Biochemist: The target is DNA protection during starvation protein, from Bacteroidia.

Its sequence: MKTNESTKVINLLNQVLSDLQVVYQNLRASHWLIKGNQFYQLHKFYEELYNETSEMVDEVAERILMLGGEPLHTYSDYLKASKITVVTKVPKGFESLKTVVDDQEYLLASYRSILDAADDNKDEGTVALMSDFIASTEKRLWMLHSTLA

The starting minibinder: MSGEEIVAQMIADYDKQSEKEDKEYDAAEARIQAELEAEASDSDDADEDMARARRKRHRLRRQKARIRQDRLFVLLLVMIANQ

Co-folded model of the target and the binder:
């Protein structure tokens, strides 16, 4: 079912889909290029997070389809739409996590905006999806802030 | 045991558990995939069997998502402990 209200949710989902795709590649670049203190743990952290991000991409794209929309599906679309800064250099050690924090905080705000729009539409499926993303991201940010303190 | 040795052991345990979990997940996914391919056969129960296999796949994916969140949490704890 597609309505004017569903179009707003679909547009917000396409924005966060594009953002997640850029974050996904940022995390892969960090996985490949990370050096320095605690290399092994950071290397594994980036791998686990980009795998989770890839799953989140799939869930958002499929949710758009369930709402009768069309997910953005090209690299050029993602780069054009996304507000995430592309990582071009990966700092050593824990310094690399500062960009991750920034990206996760931006995404958290996006999830909350989508949740509000979906709730206005009584779109419980999108609310449930965003609630899961919010909870996991809040926990991740708490742990990241604790790591960087 | 030194702090460095403790962190190394935590990492080794993490890797061993993760490998076991991944192997178990891959086996379960392969079994569900085989069920879905078998349901391409012409049988009276095909639609219900396909629905059952899809529900199994959904539950398996939810389980993997929970495992992945736990892995991220453990890795961050190891990094905090190693500071």
């Amino acid at each position: 079912m597609k309505t004017n209200e569903s179009t707003k949710v679909i547009n917000l989902l396409n924005q966060v889909l594009s953002d997640l795709q850029v974050v996904y590649q940022n995390l892969r670049a960090s996985h490949w290029l990370i050096k320095g203190n605690q290399f092994y743990q950071l290397h594994k952290f980036y791998e686990e997070l980009y795998n989770e991000t890839s799953e989140m991409v799939d869930e958002v794209a499929e949710r758009i389809l369930m709402l009768g929309g069309e997910p953005l599906h090209t690299y050029s679309d993602y780069l054009k739409a996304s507000k995430i800064t592309v990582v071009t250099k990966v700092p050593k050690g824990f310094e690399s996590l500062k960009t991750v924090v920034d990206d996760q905080e931006y995404l958290l705000a996006s999830y909350r905006s989508i949740l509000d729009a979906a709730d206005d539409n009584k779109d419980e499926g999108t609310v449930a999806l965003m609630s899961d993303f919010i909870a996991s991201t809040e926990k991740r940010l708490w742990m990241l802030h604790s790591t960087l303190a | 045991m030194s702090g460095e040795e403790i962190v190394a052991q935590m990492i080794a345990d993490y890797d061993k558990q993760s490998e076991k979990e991944d192997k178990e997940y891959d086996a379960a996914e392969a079994r569900i995939q085989a069920e879905l391919e078998a349901e391409a056969s012409d049988s009276d129960d095909a639609d219900e069997d396909m629905a059952r296999a899809r529900r199994k796949r959904h539950r398996l994916r939810r389980q993997k998502a929970r495992i992945r969140q736990d892995r991220l949490f453990v890795l961050l704890l190891v990094m905090i402990a190693n500071q």

Structural biologist: Every structure and change in binding here is predicted, not measured.

Biochemist: What is the verdict on the binder substitution R66->Q: tighter, looser or the same?

Structural biologist: About the same, by prediction. In the binder's second helix, R66 has no steady partner, and glutamine only grazes target K139. The starting design remains our reference, the best so far.

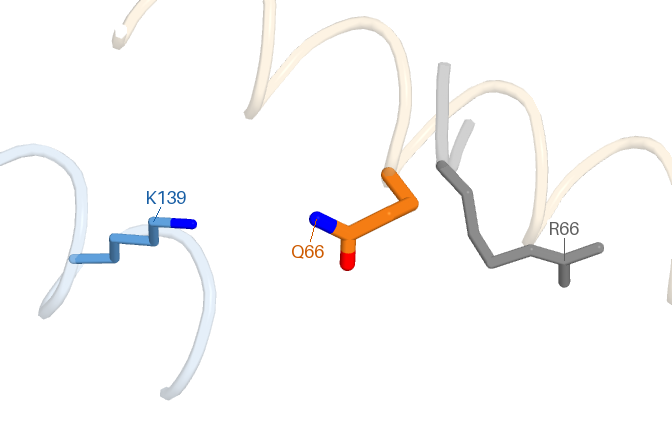
R66->Q beside target K139, with the old side chain gray, the new one orange and target residues blue. Dashes in these pictures mark polar contacts in a single prediction; the description keeps to bonds found in a majority of the models.

Biochemist: Would R68->K disrupt binding?

Structural biologist: Yes, predicted binding drops sharply. Binder R68 forms a salt bridge with target E48 and rests against N51 and E52. Lysine keeps the charge but may lack the reach, though this design yields no reliable pose to check.

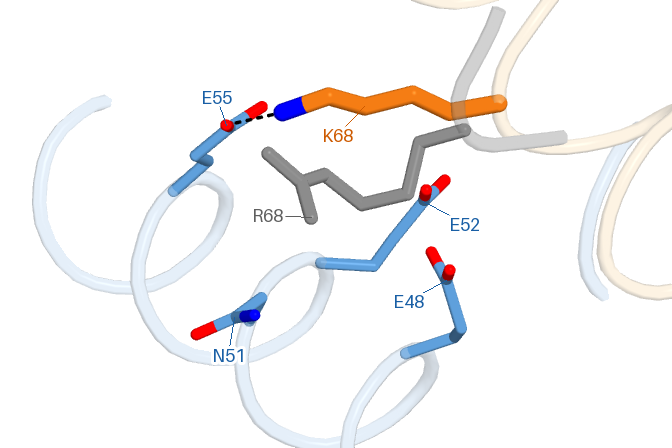
R68->K with target E48, N51, E52 and E55.

Biochemist: Would leaving L75->Y off the panel mean missing a better binder?

Structural biologist: No, computed binding declines. Binder L75 lies against target K44 and F45. Tyrosine may be too bulky there, but how this design docks is uncertain.

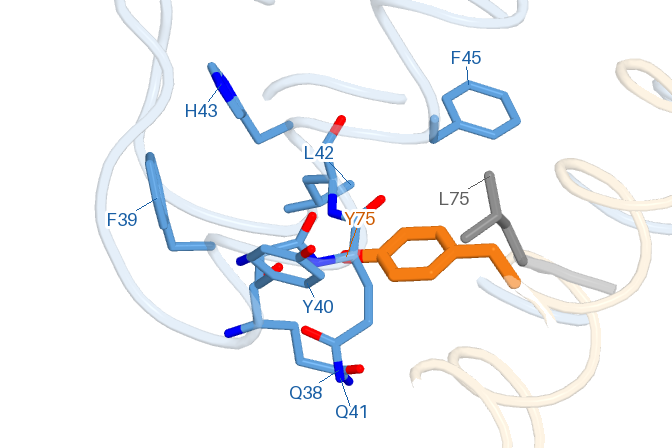
L75->Y, laid onto the earlier pose, with target Y40, Q41, L42 and F45.

Biochemist: Does Q69->Y make the binder less effective?

Structural biologist: Yes, far less, by prediction. Binder Q69 only brushes target E52, S136 and R140. With no dependable pose for the tyrosine design, the contacts cannot explain the drop.

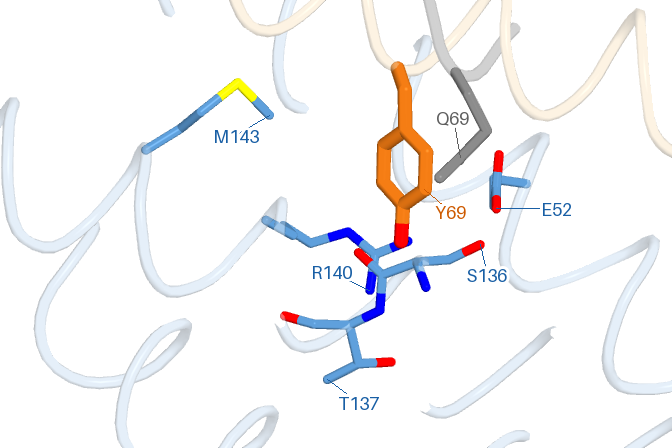
Q69->Y near target E52, S136 and R140.

Biochemist: How does a design with both I11->M and L76->F compare with the reference?

Structural biologist: It is predicted to bind much more tightly and becomes the reference. In the first helix, methionine keeps isoleucine's contacts with target Y40 and Q41. In the second, phenylalanine retains leucine's partners, target F45 and M143, and adds R140 and L144, while binder R68 loses its salt bridge. The ring plausibly fills this largely hydrophobic patch better, but neither substitution is tested alone.

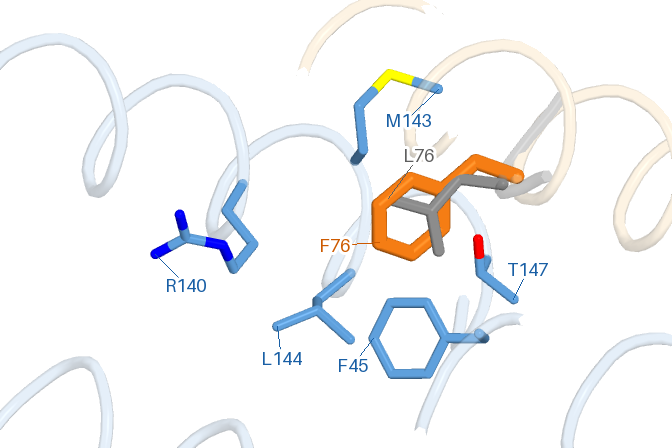
L76->F among target F45, R140, M143 and L144.

Biochemist: Tighter, looser or the same for L72->I?

Structural biologist: Tighter, as modelled, so it carries forward. Both side chains touch target F45, E48 and L49. Branching nearer the backbone may suit this surface, but the unchanged partners leave the gain unexplained.

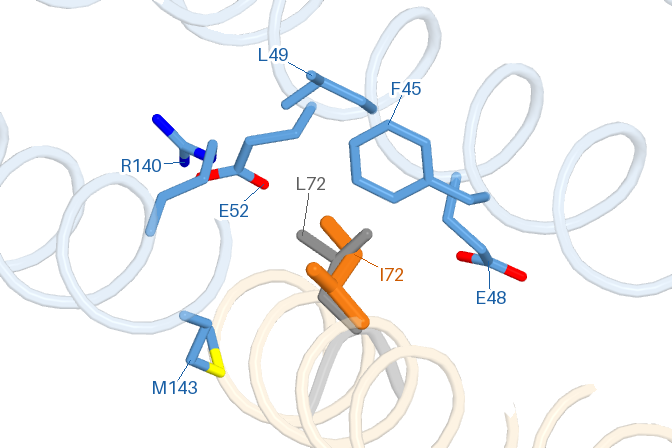
L72->I with target F45, E48 and L49.

Biochemist: Would L36->A together with R66->Q disrupt binding?

Structural biologist: No, predicted binding improves, and both join the reference. Binder position 36 has no steady target contact either way, whereas Q66, unlike the arginine, hydrogen-bonds to target E52. The binder also shifts, so its R54 forms a salt bridge with target E62 and its H58 engages target E55 and D58. Since R66->Q alone makes little difference in the starting design, neither substitution can take sole credit.

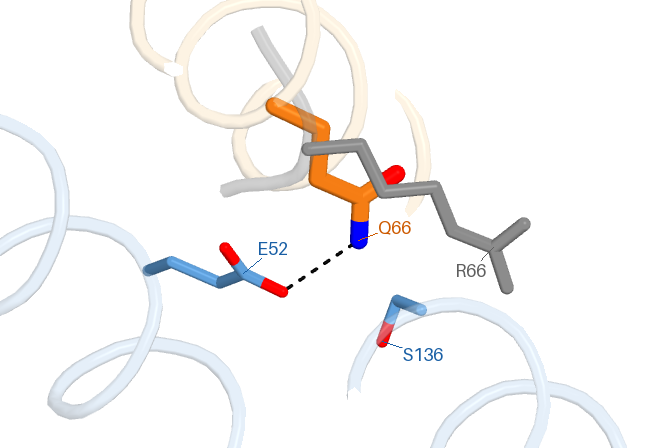
R66->Q with target E52 and S136, the old binder laid onto the new pose.

Biochemist: If I skip Y14->Q, do I miss a better binder?

Structural biologist: No, expected binding falls steeply. Y14, in the binder's first helix, leans on target K44, while glutamine finds no lasting partner. The pose moves, and binder R54 and H58 lose those new contacts. The ring may steady the binder by lying along the lysine's hydrocarbon stem.

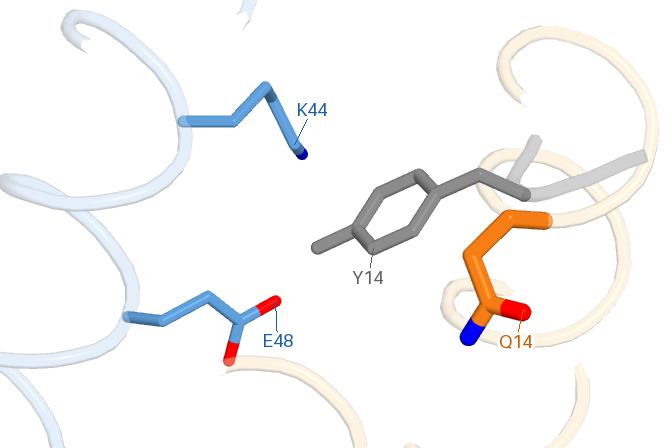
Y14->Q with target K44 and E48.

Biochemist: Do D15->I and Q83->F together render the binder less effective?

Structural biologist: Yes, much less, by prediction. Binder D15 grazes target Y40 and K44, and isoleucine holds neither. At the binder's tip, Q83 brushes target Q38 and F94, and phenylalanine only Q38. Both hydrophobic replacements find little to pack against, and the pose shifts, but their effects cannot be separated.

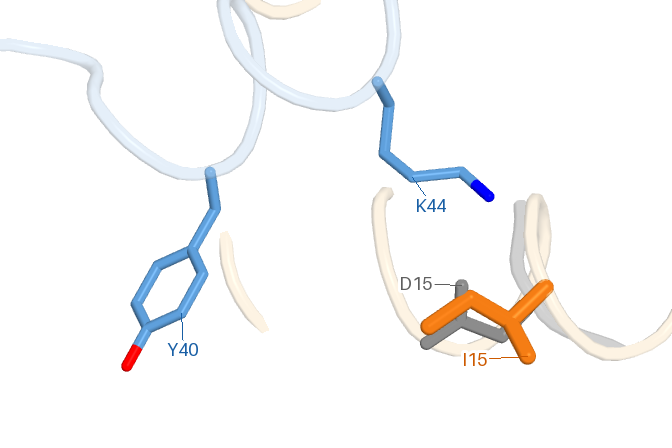
D15->I with target Y40 and K44.

Biochemist: Describe how V7->L plus R62->H binds compared with the reference.

Structural biologist: Far more weakly, as computed. Binder position 7 skims target Q41 either way. Binder R62, however, forms salt bridges with target E59 and D132 and lies against E52, E55 and F133, and histidine keeps none of this. Losing a long cation among acidic residues is the likelier cause, though it isn't isolated.

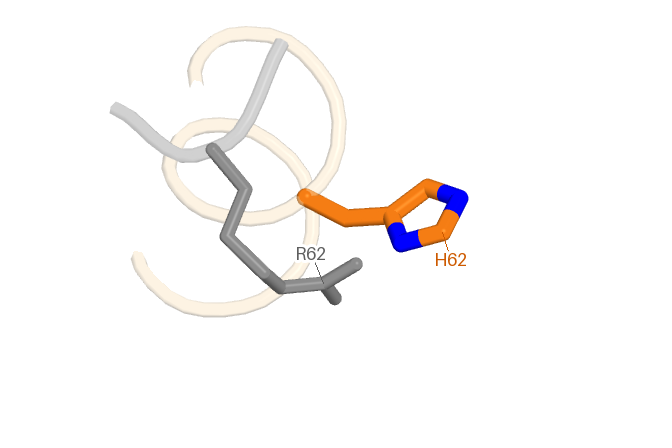
R62->H, the old binder laid onto the new pose, with no target residue close enough to draw.

Biochemist: What is the verdict on Q69->Y in the current reference?

Structural biologist: Much looser, by prediction. Binder Q69 now nestles against target F45, E48 and L49 and hydrogen-bonds to E52 and R140. Tyrosine keeps most of that and adds bonds to the target backbone, but loses R140, while binder A65 and Q66 stop packing against target E52. The ring may crowd a site that glutamine fits.

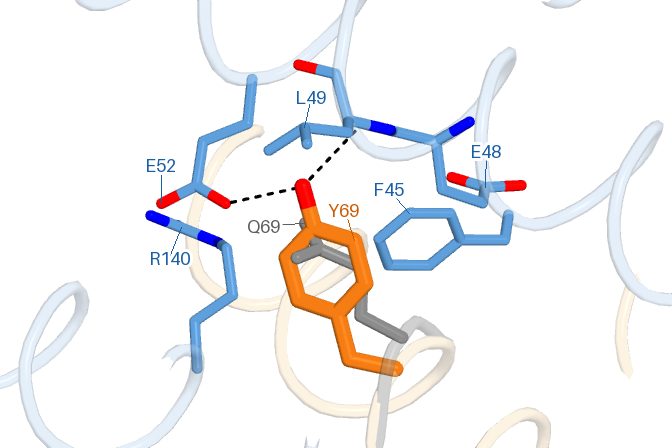
Q69->Y among target F45, E48, L49, E52 and R140.

Biochemist: Would Y14->L disturb binding?

Structural biologist: Yes, modelled binding weakens. Leucine loses tyrosine's contact with target K44, and the pose shifts. The penalty is milder than with glutamine, suggesting that hydrophobic character helps but cannot replace the ring.

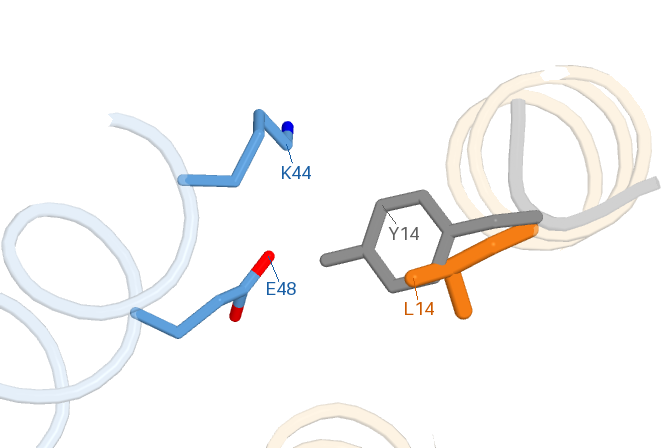
Y14->L with target K44 and E48.

Biochemist: Would omitting the design with D15->H and D70->P cost me a better binder?

Structural biologist: No, predicted binding declines greatly. Histidine at 15 keeps only a faint touch on target Y40. Proline trades binder D70's salt bridge with target K139 for contact with M143, and, lacking a backbone amide hydrogen, may strain the second helix. Either substitution could contribute.

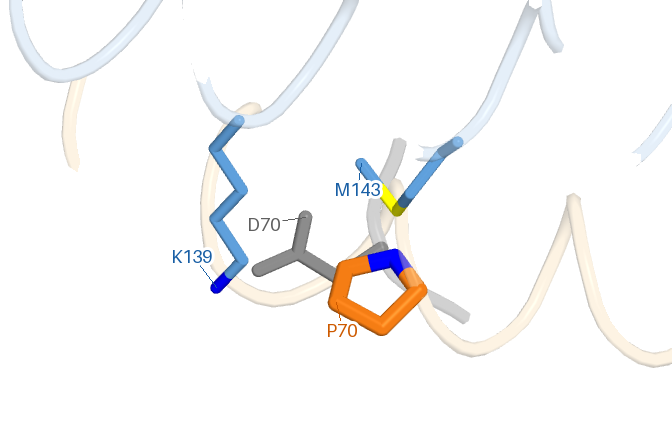
D70->P with target K139 and M143.

Biochemist: Is the binder less effective with Q69->Y and I80->V combined?

Structural biologist: Yes, far less, as computed. This tyrosine keeps target F45 and R140 but gives up E48, L49 and E52. Binder I80 touches target F94 and T147, while the shorter valine reaches only F94. Tyrosine alone is already very costly, so valine's share is unclear.

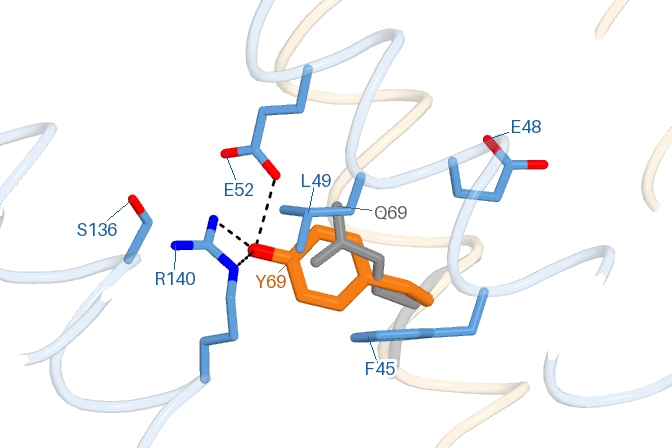
Q69->Y with target F45, E48, L49, E52, S136 and R140.

Biochemist: How does A65->R compare with the reference?

Structural biologist: It is expected to bind more weakly. Binder A65 sits against target E52, and arginine adds salt bridges to E52 and E59. Yet the pose shifts, and binder R54 and H58 lose contacts. Accommodating the long side chain seems to cost more than the new charge pairs return.

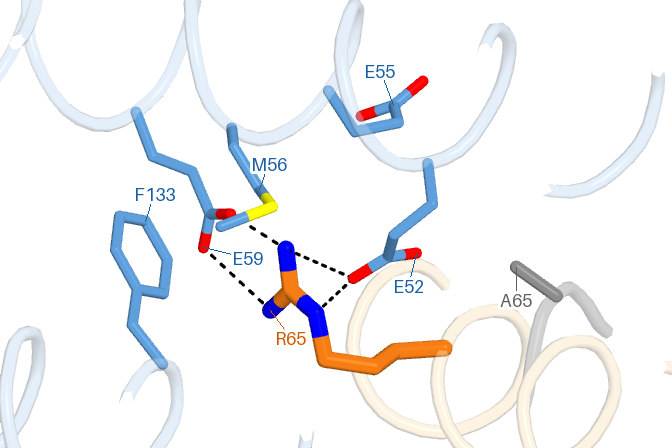
A65->R with target E52, E55 and E59, the old binder laid onto the new pose.

Biochemist: And L75->I: tighter, looser or the same?

Structural biologist: Tighter, by prediction, and it becomes the reference. Binder L75 now rests on target Q41, which isoleucine merely grazes, so the contacts don't account for the gain.

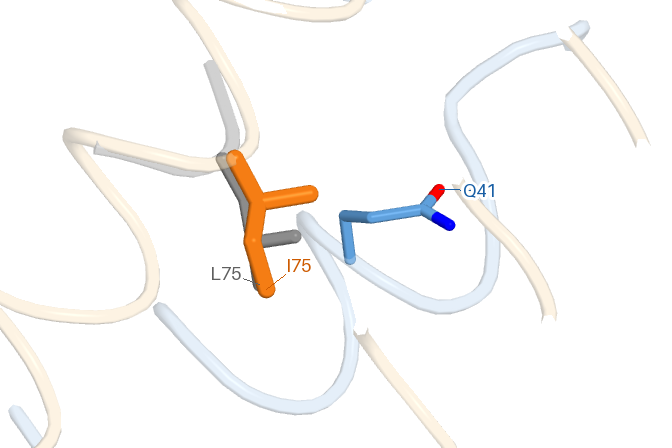
L75->I beside target Q41.

Biochemist: Would D15->L disrupt binding?

Structural biologist: Yes, severely, in the model. In this reference, binder D15 hydrogen-bonds to target Y40. Leucine's side chain cannot, and settles against target K44 as the pose shifts and binder Y14 loses that same lysine. Aspartate's small, charged group may help position the first helix.

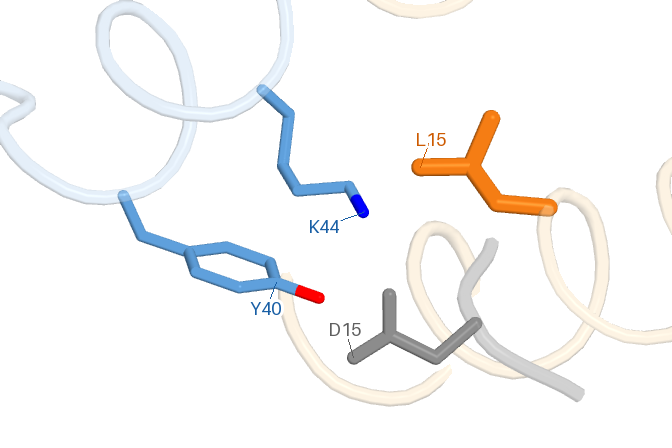
D15->L with target Y40 and K44.

Biochemist: Which design is best overall?

Structural biologist: The one carrying I11->M, L36->A, R66->Q, L72->I, L75->I and L76->F. It is predicted to bind far better than the start, with a confidently modelled interface.

Its sequence: MSGEEIVAQMMADYDKQSEKEDKEYDAAEARIQAEAEAEASDSDDADEDMARARRKRHRLRRQKAQIRQDRIFVIFLVMIANQ

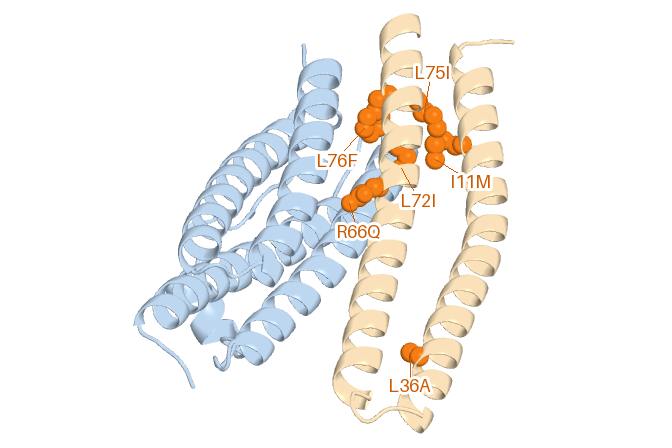
The final complex, target pale blue and binder pale orange, with side chains that differ from the start as orange spheres.

Biochemist: So what does this target want from a binder?

Structural biologist: The predictions favor a second helix with two kinds of chemistry. Hydrophobic binder residues I72, F73, F76 and I80 cover the patch around target F45, F94 and M143, with isoleucine preferred nearby at 75. Binder arginines 54, 59, 61, 62 and 68 pair with the target's acidic E48, E55, E59, E62 and D132. Between these regions, the favored binder has a small A65, glutamines at 66 and 69 bonding to target E52, and D70 facing target K139. On the first helix, M11, aromatic Y14 and acidic D15 meet target Y40, Q41 and K44.

In the binder, the predictions disfavor tyrosine at 69 or 75, lysine at 68, arginine at 65, and the replacements tried at 14 and 15. Histidine at 62 and proline at 70 are suspect, though each appears only alongside another substitution. An added contact is best judged by what happens across the rest of the interface.